Side-chain choices in an antibody Fv against ribosomal protein bS6

A surface that mixes exposed hydrophobic side chains with charged ones poses a double problem: a binder must cover the former without stripping water from the latter and leaving them unpaired. The site studied here, on small ribosomal subunit protein bS6 from the Patescibacteria group, was such a surface. All structures and outcomes below were predicted by computation, and none came from an experiment.

Target sequence: MKENKIKYQIVVVLDPKVEKKEVFIDKIGDFIDGMGAKVAKKENLGTKELAYEIKENNKADFWILNVESEKNLKFNDFNVFLNREVNVIRYLILK

Starting Fv: VH: QVQLVQSGAEVKKPGASVKVSCKASGYTFTKAKMHWVRQAPGQGLEWMGYILIKFNIIKYNEKFRGKATMTSDTSASTAYMELSSLRSDDTAVYYCARQLSSLYYMDYWGQGTTVTVSS VL: DIVMTQSPSTLSASVGDRVTITCKASQDIDDELAWYQQKPGKAPKLLISDADTLRSGVPSRFSGSGSGTEFTLTISSLQPDDFATYFCQQYYIDPRTFGQGTKLEIK

Here is the predicted structure of the unmutated complex.
């Protein structure tokens, strides 16, 4: 029988000056794994110009994390985790 | 076998502090949250908050912000809750309770620690 | 905060009786509700998670049902060991909240 998976996309917008972007994205992946979910795919969309300045940046590095879970996830702790990270300009969780 | 063993009963005077410990065994300590719940004499249960051990993320019930301080020591597999500026209405039994990070409910509880605050 | 209201507050019953305890949430909590049993001087024991999932080692005479705002705990044939206080608890939104408890007493 096929399992029903709940899918999320997490867009992470990073400070373009971060030198070890993949290590930081892996840290986010570890957090998601600890939530009982799985990062199925990581996509780097590259550095893009922003329509307006955010945290003194006019460019940012965009990543998409495709996340699968057997249950509805609660992002309260995840929000705290990312909000503490100075390298994260913005993020968005899409279901 | 999952086990949560709490420190013994405490009798304190108003204005003092108390630190309750909760030693965990039988599971991976860092793959869980530790919740704290209080029960005043003859009353129901009140959720105080939790600590997500691996990332040291703490969520307080706003009712207890400034009263309770939650910490952990991963090398000792022990969670702590400190109550400051004790008052007589802090007299209660304080429980620790585990939530595996992959779940959303508390499944195993410590035996409770009675804190009595009397003048 | 989500208010959890149990009824009745006290229930007197005899061994062999079928008893039902209800829990009402002040807003939709989906199925994210647990039932706990607490005996005097003891920690609460988890009986049911996700409104209707019986925990391992809990006797099959216990059952839960409901979703949204109304939930029930049923004991199909009351045993002496079942005289205790029962709490519902929502884990849909923090702060987590408990019902005020239902004391099940021997008649």
């Amino acid at each position: 029988m096929k399992e029903n998976k709940i899918k999320y996309q997490i867009v992470v917008v990073l400070d373009p000056k971060v030198e070890k972007k993949e290590v930081f994205i892996d840290k986010i992946g570890d957090f998601i794994d600890g939530m009982g979910a799985k990062v199925a795919k990581k996509e780097n969309l590259g550095t893009k110009e922003l329509a307006y300045e955010i945290k003194e940046n006019n460019k940012a590095d965009f990543w998409i994390l495709n996340v699968e879970s057997e249950k509805n996830l609660k992002f309260n702790d995840f929000n705290v985790f990312l909000n503490r990270e100075v390298n994260v300009i913005r993020y968005l969780i899409l279901k | 076998q999952v086990q949560l063993v709490q420190s013994g009963a405490e009798v304190k005077k108003p204005g003092a502090s108390v630190k309750v410990s909760c030693k965990a065994s039988g599971y991976t300590f860092t793959k869980a949250k530790m919740h704290w719940v209080r029960q005043a004499p003859g009353q129901g249960l009140e959720w105080m908050g939790y600590i997500l051990i691996k990332f040291n993320i703490i969520k307080y019930n706003e009712k207890f912000r400034g009263k309770a301080t939650m910490t952990s020591d991963t090398s000792a597999s022990t969670a702590y809750m400190e109550l400051s500026s004790l008052r007589s209405d802090d007299t209660a039994v304080y429980y620790c309770a585990r939530q595996l990070s992959s779940l959303y409910y508390m499944d195993y509880w410590g035996q409770g620690t009675t804190v009595t605050v009397s003048s | 905060d989500i208010v959890m209201t149990q009824s009745p507050s006290t229930l007197s019953a005899s061994v062999g009786d079928r008893v039902t305890i209800t829990c009402k949430a002040s807003q939709d909590i989906d199925d994210e509700l647990a039932w706990y049993q607490q005996k005097p001087g003891k920690a609460p024991k988890l009986l049911i998670s996700d409104a209707d999932t019986l925990r391992s080692g809990v006797p099959s005479r216990f059952s839960g049902s409901g979703s949204g705002t109304e939930f029930t705990l049923t004991i199909s044939s009351l045993q002496p060991d079942d005289f205790a206080t029962y709490f519902c608890q929502q884990y849909y939104i923090d702060p987590r909240t408990f019902g005020q408890g239902t004391k099940l007493e021997i008649k």

Numbering is sequential along each chain. Binder residues are marked VH or VL, and unmarked residues belong to the target. Its helices presented F31, V80 and F81 alongside D77 and R84, while K71 and K74 lay in a loop. Each mutant was compared with the baseline, the best design up to that point.

1. VH S101G changed a CDR-H3 serine that grazed G34, M35 and K71. Predicted affinity was far lower, and the baseline stayed. The mutant could not be placed reliably on the target. Such light contacts did not explain the loss, although glycine may have loosened the loop.

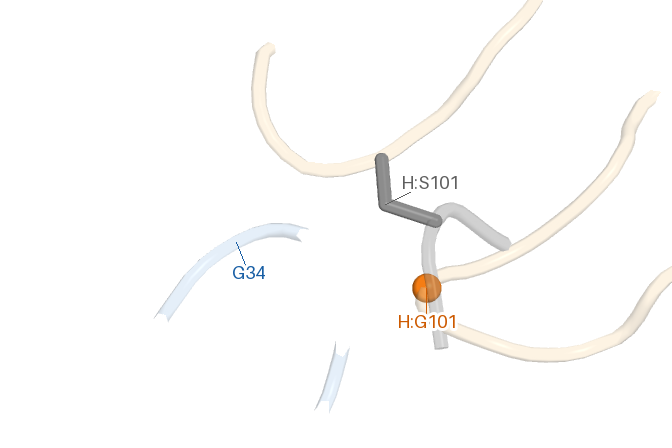
VH S101G near target G34, overlaid on the baseline pose, with the old side chain gray, the new residue orange and the target blue. Each close-up shows one of several predicted models, with close polar atoms joined by dashes; the description keeps to bonds found in a majority of the models.

2. VL E32Q changed a CDR-L1 glutamate that formed a salt bridge with K74. The mutant came out far behind in the prediction, with no dependable binding geometry. Glutamine has nearly the same shape, so the missing charge was the likely cause.

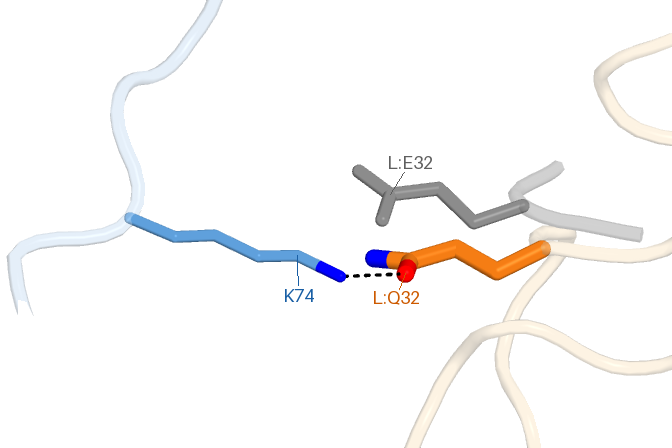
VL E32Q with target K74.

3. VH Y104F changed a CDR-H3 tyrosine that lay against K71 and K74 and hydrogen-bonded to the backbone of N72 and K74. Predicted affinity decreased sharply, and the modelled complex became uncertain. The ring alone apparently could not anchor this loop without its hydroxyl.

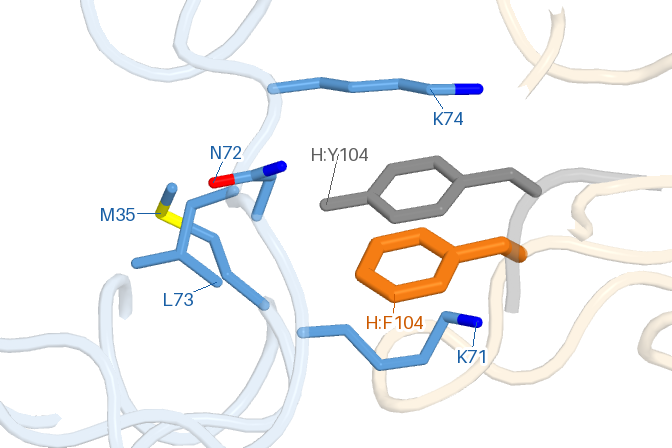
VH Y104F with target M35 and K71 to K74.

4. VH K33Y and VH L52R came together. The CDR-H1 lysine had paired with D77, and the CDR-H2 leucine had rested against F31 and D77. The changes were predicted to destabilize the complex greatly, and no reliable arrangement emerged. Either the lost salt bridge or a charge beside F31 could have been responsible.

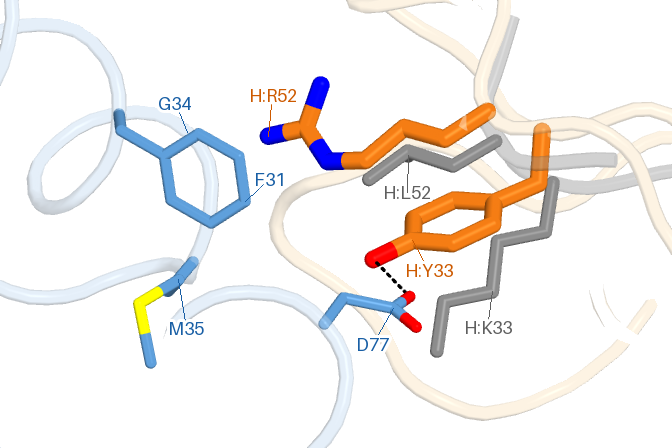
VH K33Y and VH L52R with target F31, G34, M35 and D77.

5. VL I93D changed a CDR-L3 isoleucine that had no lasting target contact. Predicted affinity increased, and this mutant became the baseline. The aspartate made no lasting contact either, so direct interactions did not explain the gain. Longer-range attraction to the target's lysines was one possibility.

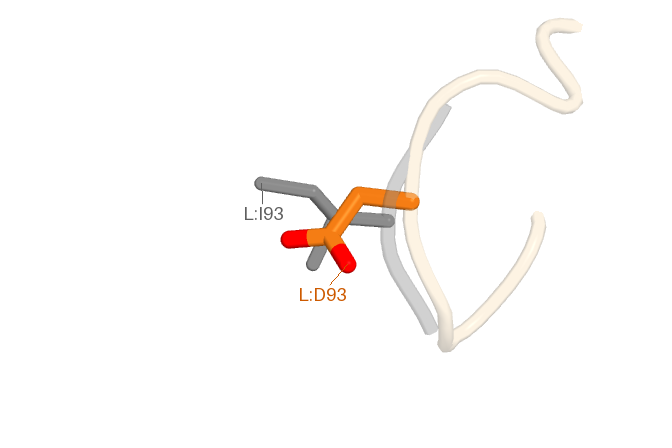
The VL I93D change in close-up.

6. VH I57M and VL E32W changed a CDR-H2 isoleucine nestled against F31, V80 and F81, and the glutamate paired with K74. Predicted affinity was much lower, and the binding mode was unresolved. Losing the glutamate's charge may have sufficed, as mutant 2 suggested, so methionine could not be judged separately.

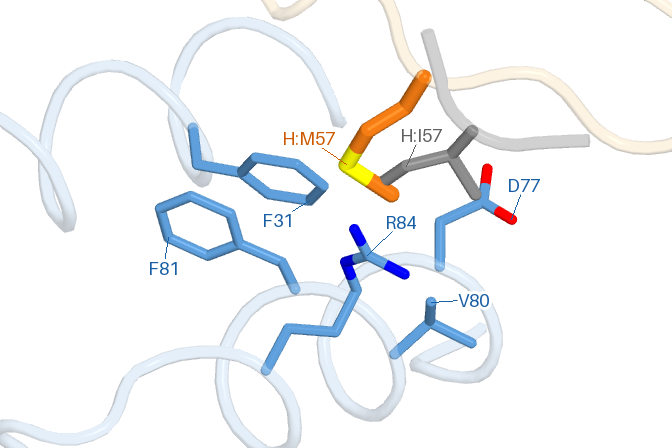
VH I57M with target F31, D77, V80, F81 and R84.

7. VL Y91G changed a CDR-L3 tyrosine whose backbone hydrogen-bonded to K74. The mutant came out behind in the prediction. Glycine kept that bond, and VL D50 gained a salt bridge with K71, but VH Y104 and VL Y92 lost their hydrogen bonds to K74. The ring probably helped position its neighbours.

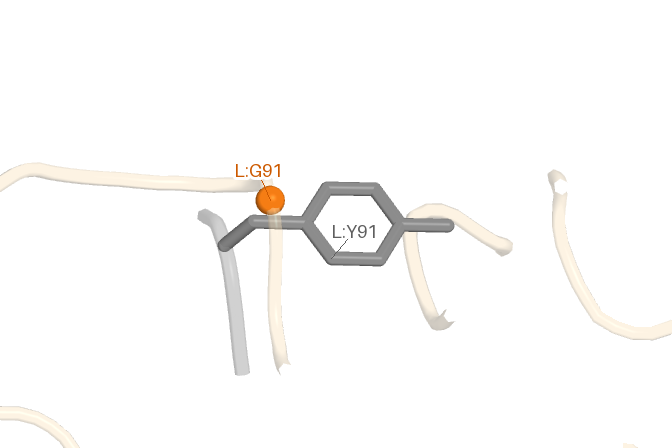
The VL Y91G change in close-up.

8. VH Y50H and VH L103I changed a CDR-H2 tyrosine that pressed against D77 and hydrogen-bonded to it, and a CDR-H3 leucine that brushed K71. Predicted affinity decreased. Histidine kept the bond without the packing, and isoleucine made no persistent contact. Either loss might have mattered.

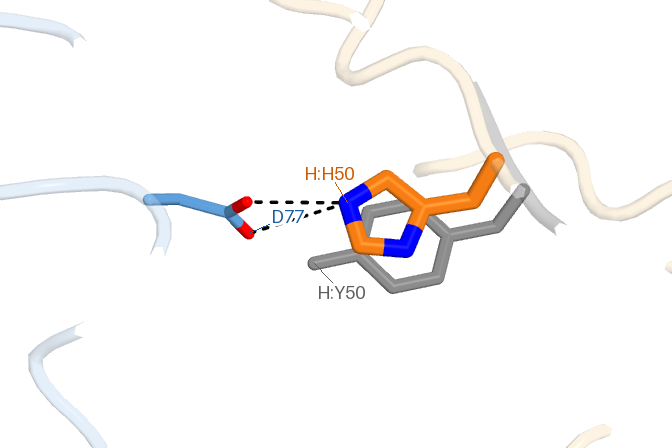
VH Y50H with target D77.

9. VH F55Y changed a CDR-H2 phenylalanine that lay against F31 and F81. The change was predicted to stabilize the complex and was carried forward. Tyrosine kept this packing, and its backbone hydrogen-bonded to R84, although VH S101 lost its packing against G34 and VH Y104 its bond to the K74 backbone. Since the new bond did not involve the hydroxyl, a small shift of the loop may have helped.

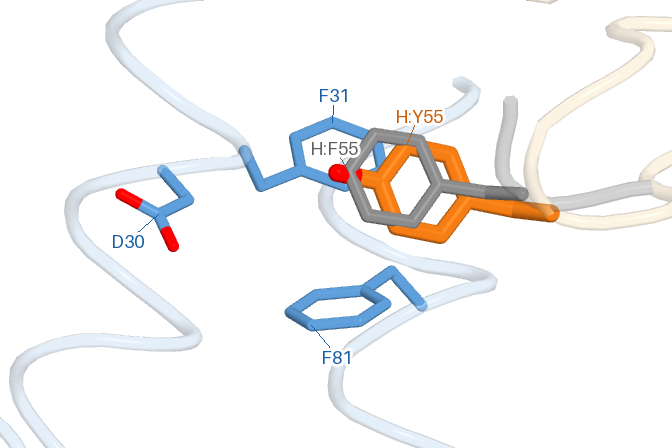
VH F55Y with target D30, F31 and F81.

10. VH L52Y and VH S102G changed the leucine against F31 and D77 and a CDR-H3 serine that by then only skimmed G34, M35 and G36. The mutant came out ahead in the prediction, and both changes entered the baseline. Tyrosine kept the leucine's partners, while glycine formed a backbone-to-backbone hydrogen bond with G34. VH Y104 gained a bond to the M35 backbone and left K71, and VL Y91 and VL Y92 lost their bonds to K74. Glycine may have let CDR-H3 settle differently, but neither change could be credited alone.

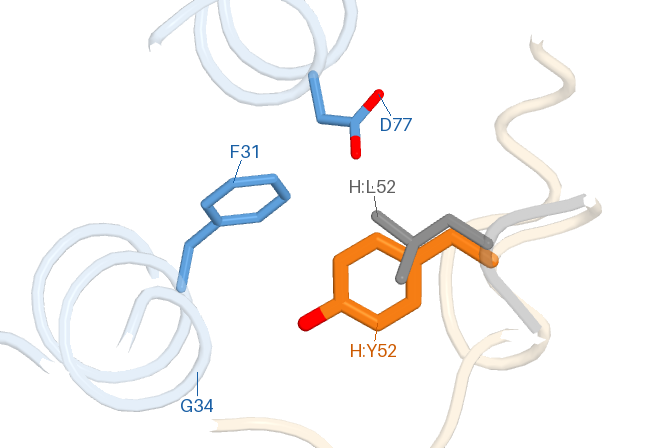
VH L52Y with target F31, G34 and D77.

11. VH Y50H, now alone, changed the tyrosine that packed against and bonded to D77. Predicted affinity was lower. Histidine again kept only the hydrogen bond, suggesting that the larger ring's packing mattered and that this change could account for mutant 8.

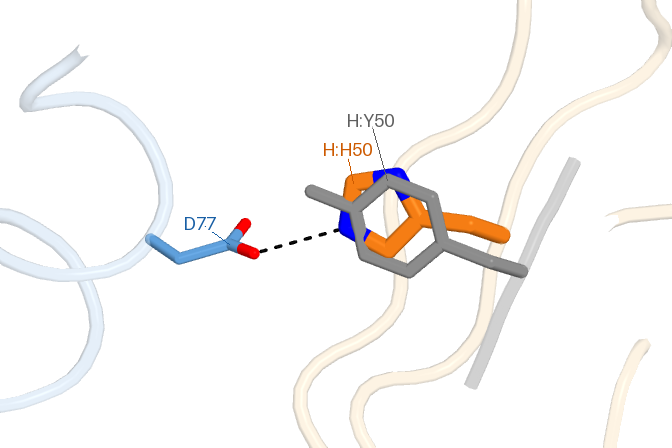
VH Y50H beside target D77.

12. VH Y55D changed the tyrosine that covered F31 and F81 and bonded through its backbone to R84. Predicted affinity decreased steeply, and no trustworthy placement was found. A short, charged side chain was probably a poor cover for a patch that had accepted both aromatic residues.

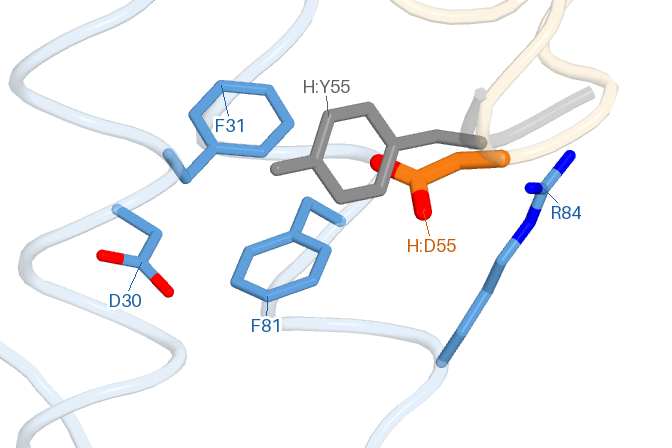
VH Y55D overlaid on the baseline pose, with target D30, F31, F81 and R84.

13. VH Y52F changed the tyrosine lying against F31 and D77. This mutant came out behind in the prediction. Phenylalanine touched the same residues, so the hydroxyl appeared useful for a reason the contacts did not reveal.

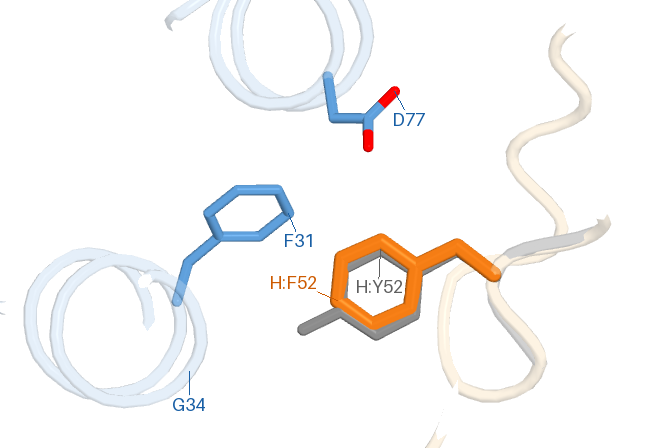
VH Y52F with target F31, G34 and D77.

14. VH N56D changed a CDR-H2 asparagine whose backbone hydrogen-bonded to R84. Predicted affinity was essentially unchanged, and the baseline kept asparagine. Aspartate made the same bond, which presumably depended little on the side chain.

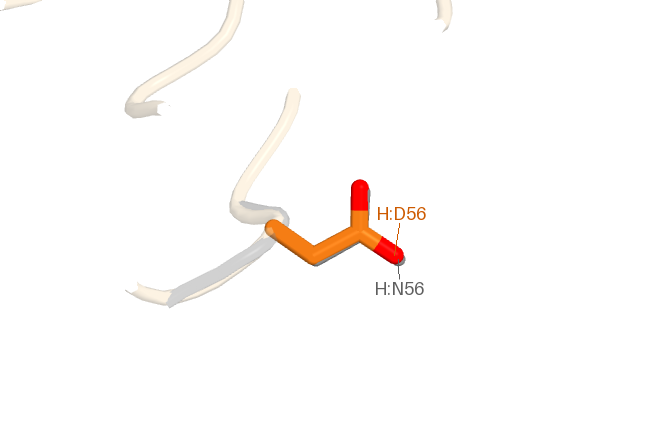
The VH N56D change in close-up.

15. VH I57A changed the isoleucine then seated against F31, D77, V80 and F81. The change was predicted to destabilize the complex severely, leaving its geometry uncertain. Alanine was probably too small to cover this largely hydrophobic surface.

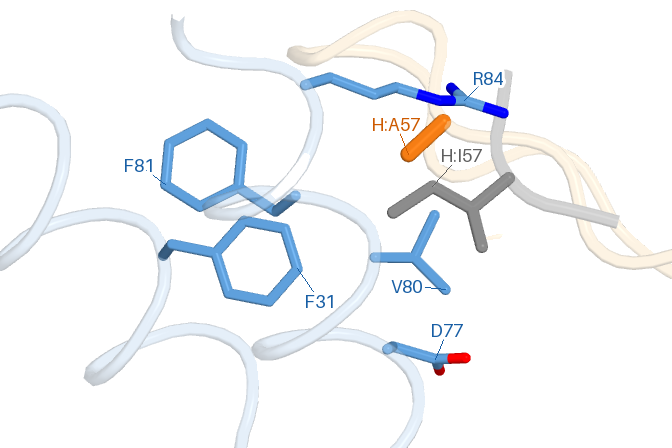
VH I57A with target F31, D77, V80, F81 and R84.

16. VH Y52S changed the tyrosine that met F31 and D77. Predicted affinity was far lower. Serine lost F31 and scarcely reached D77. Taken with mutant 13, this suggested that a hydroxyl could not substitute for the ring's bulk.

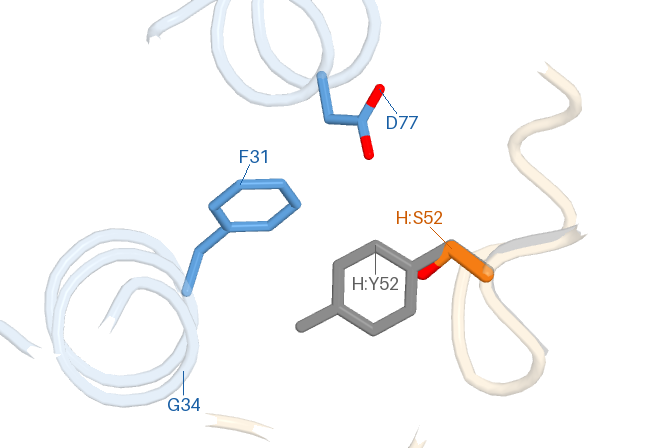
VH Y52S with target F31, G34 and D77.

The best design was mutant 10, which carried VH L52Y, VH F55Y, VH S102G and VL I93D. It came out far ahead of the starting Fv in the prediction, with a confidently modelled interface.

Final Fv: VH: QVQLVQSGAEVKKPGASVKVSCKASGYTFTKAKMHWVRQAPGQGLEWMGYIYIKYNIIKYNEKFRGKATMTSDTSASTAYMELSSLRSDDTAVYYCARQLSGLYYMDYWGQGTTVTVSS VL: DIVMTQSPSTLSASVGDRVTITCKASQDIDDELAWYQQKPGKAPKLLISDADTLRSGVPSRFSGSGSGTEFTLTISSLQPDDFATYFCQQYYDDPRTFGQGTKLEIK

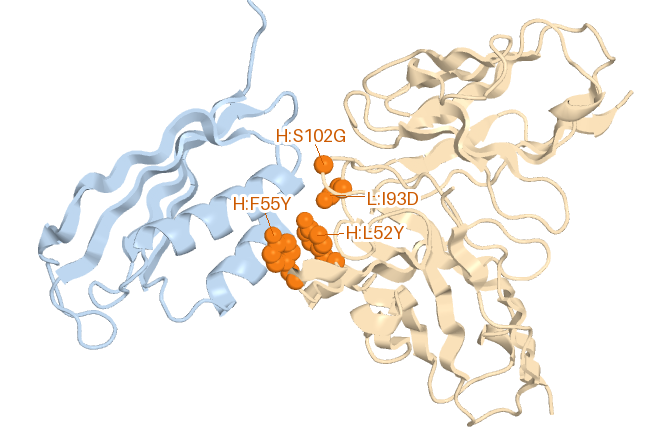
The final complex, with the target pale blue, the binder pale orange and side chains that differ from the start as orange spheres.

The predictions favored bulky CDR-H2 side chains over the helical patch of F31, V80 and F81: tyrosine at VH 52 and VH 55, and isoleucine at VH 57. Around this patch they favored partners for the target's charges. D77 was met by VH Y50 and by VH K33, which was never changed alone, and K74 by the negative charge of VL E32. In the final model K71 paired with VL D31 and VL D50, neither of which was varied. VH G102 and VH Y104 bonded to the target backbone at G34 and M35.

The predictions disfavored small residues on the hydrophobic patch, loss of the acid facing K74, histidine at VH 50, and removal of the hydroxyl at VH 52 or VH 104. Glycine depended on position: it belonged to an improved pair at VH 102, but lowered predicted affinity at VH 101 and VL 91, even though those side chains had made little contact with the target.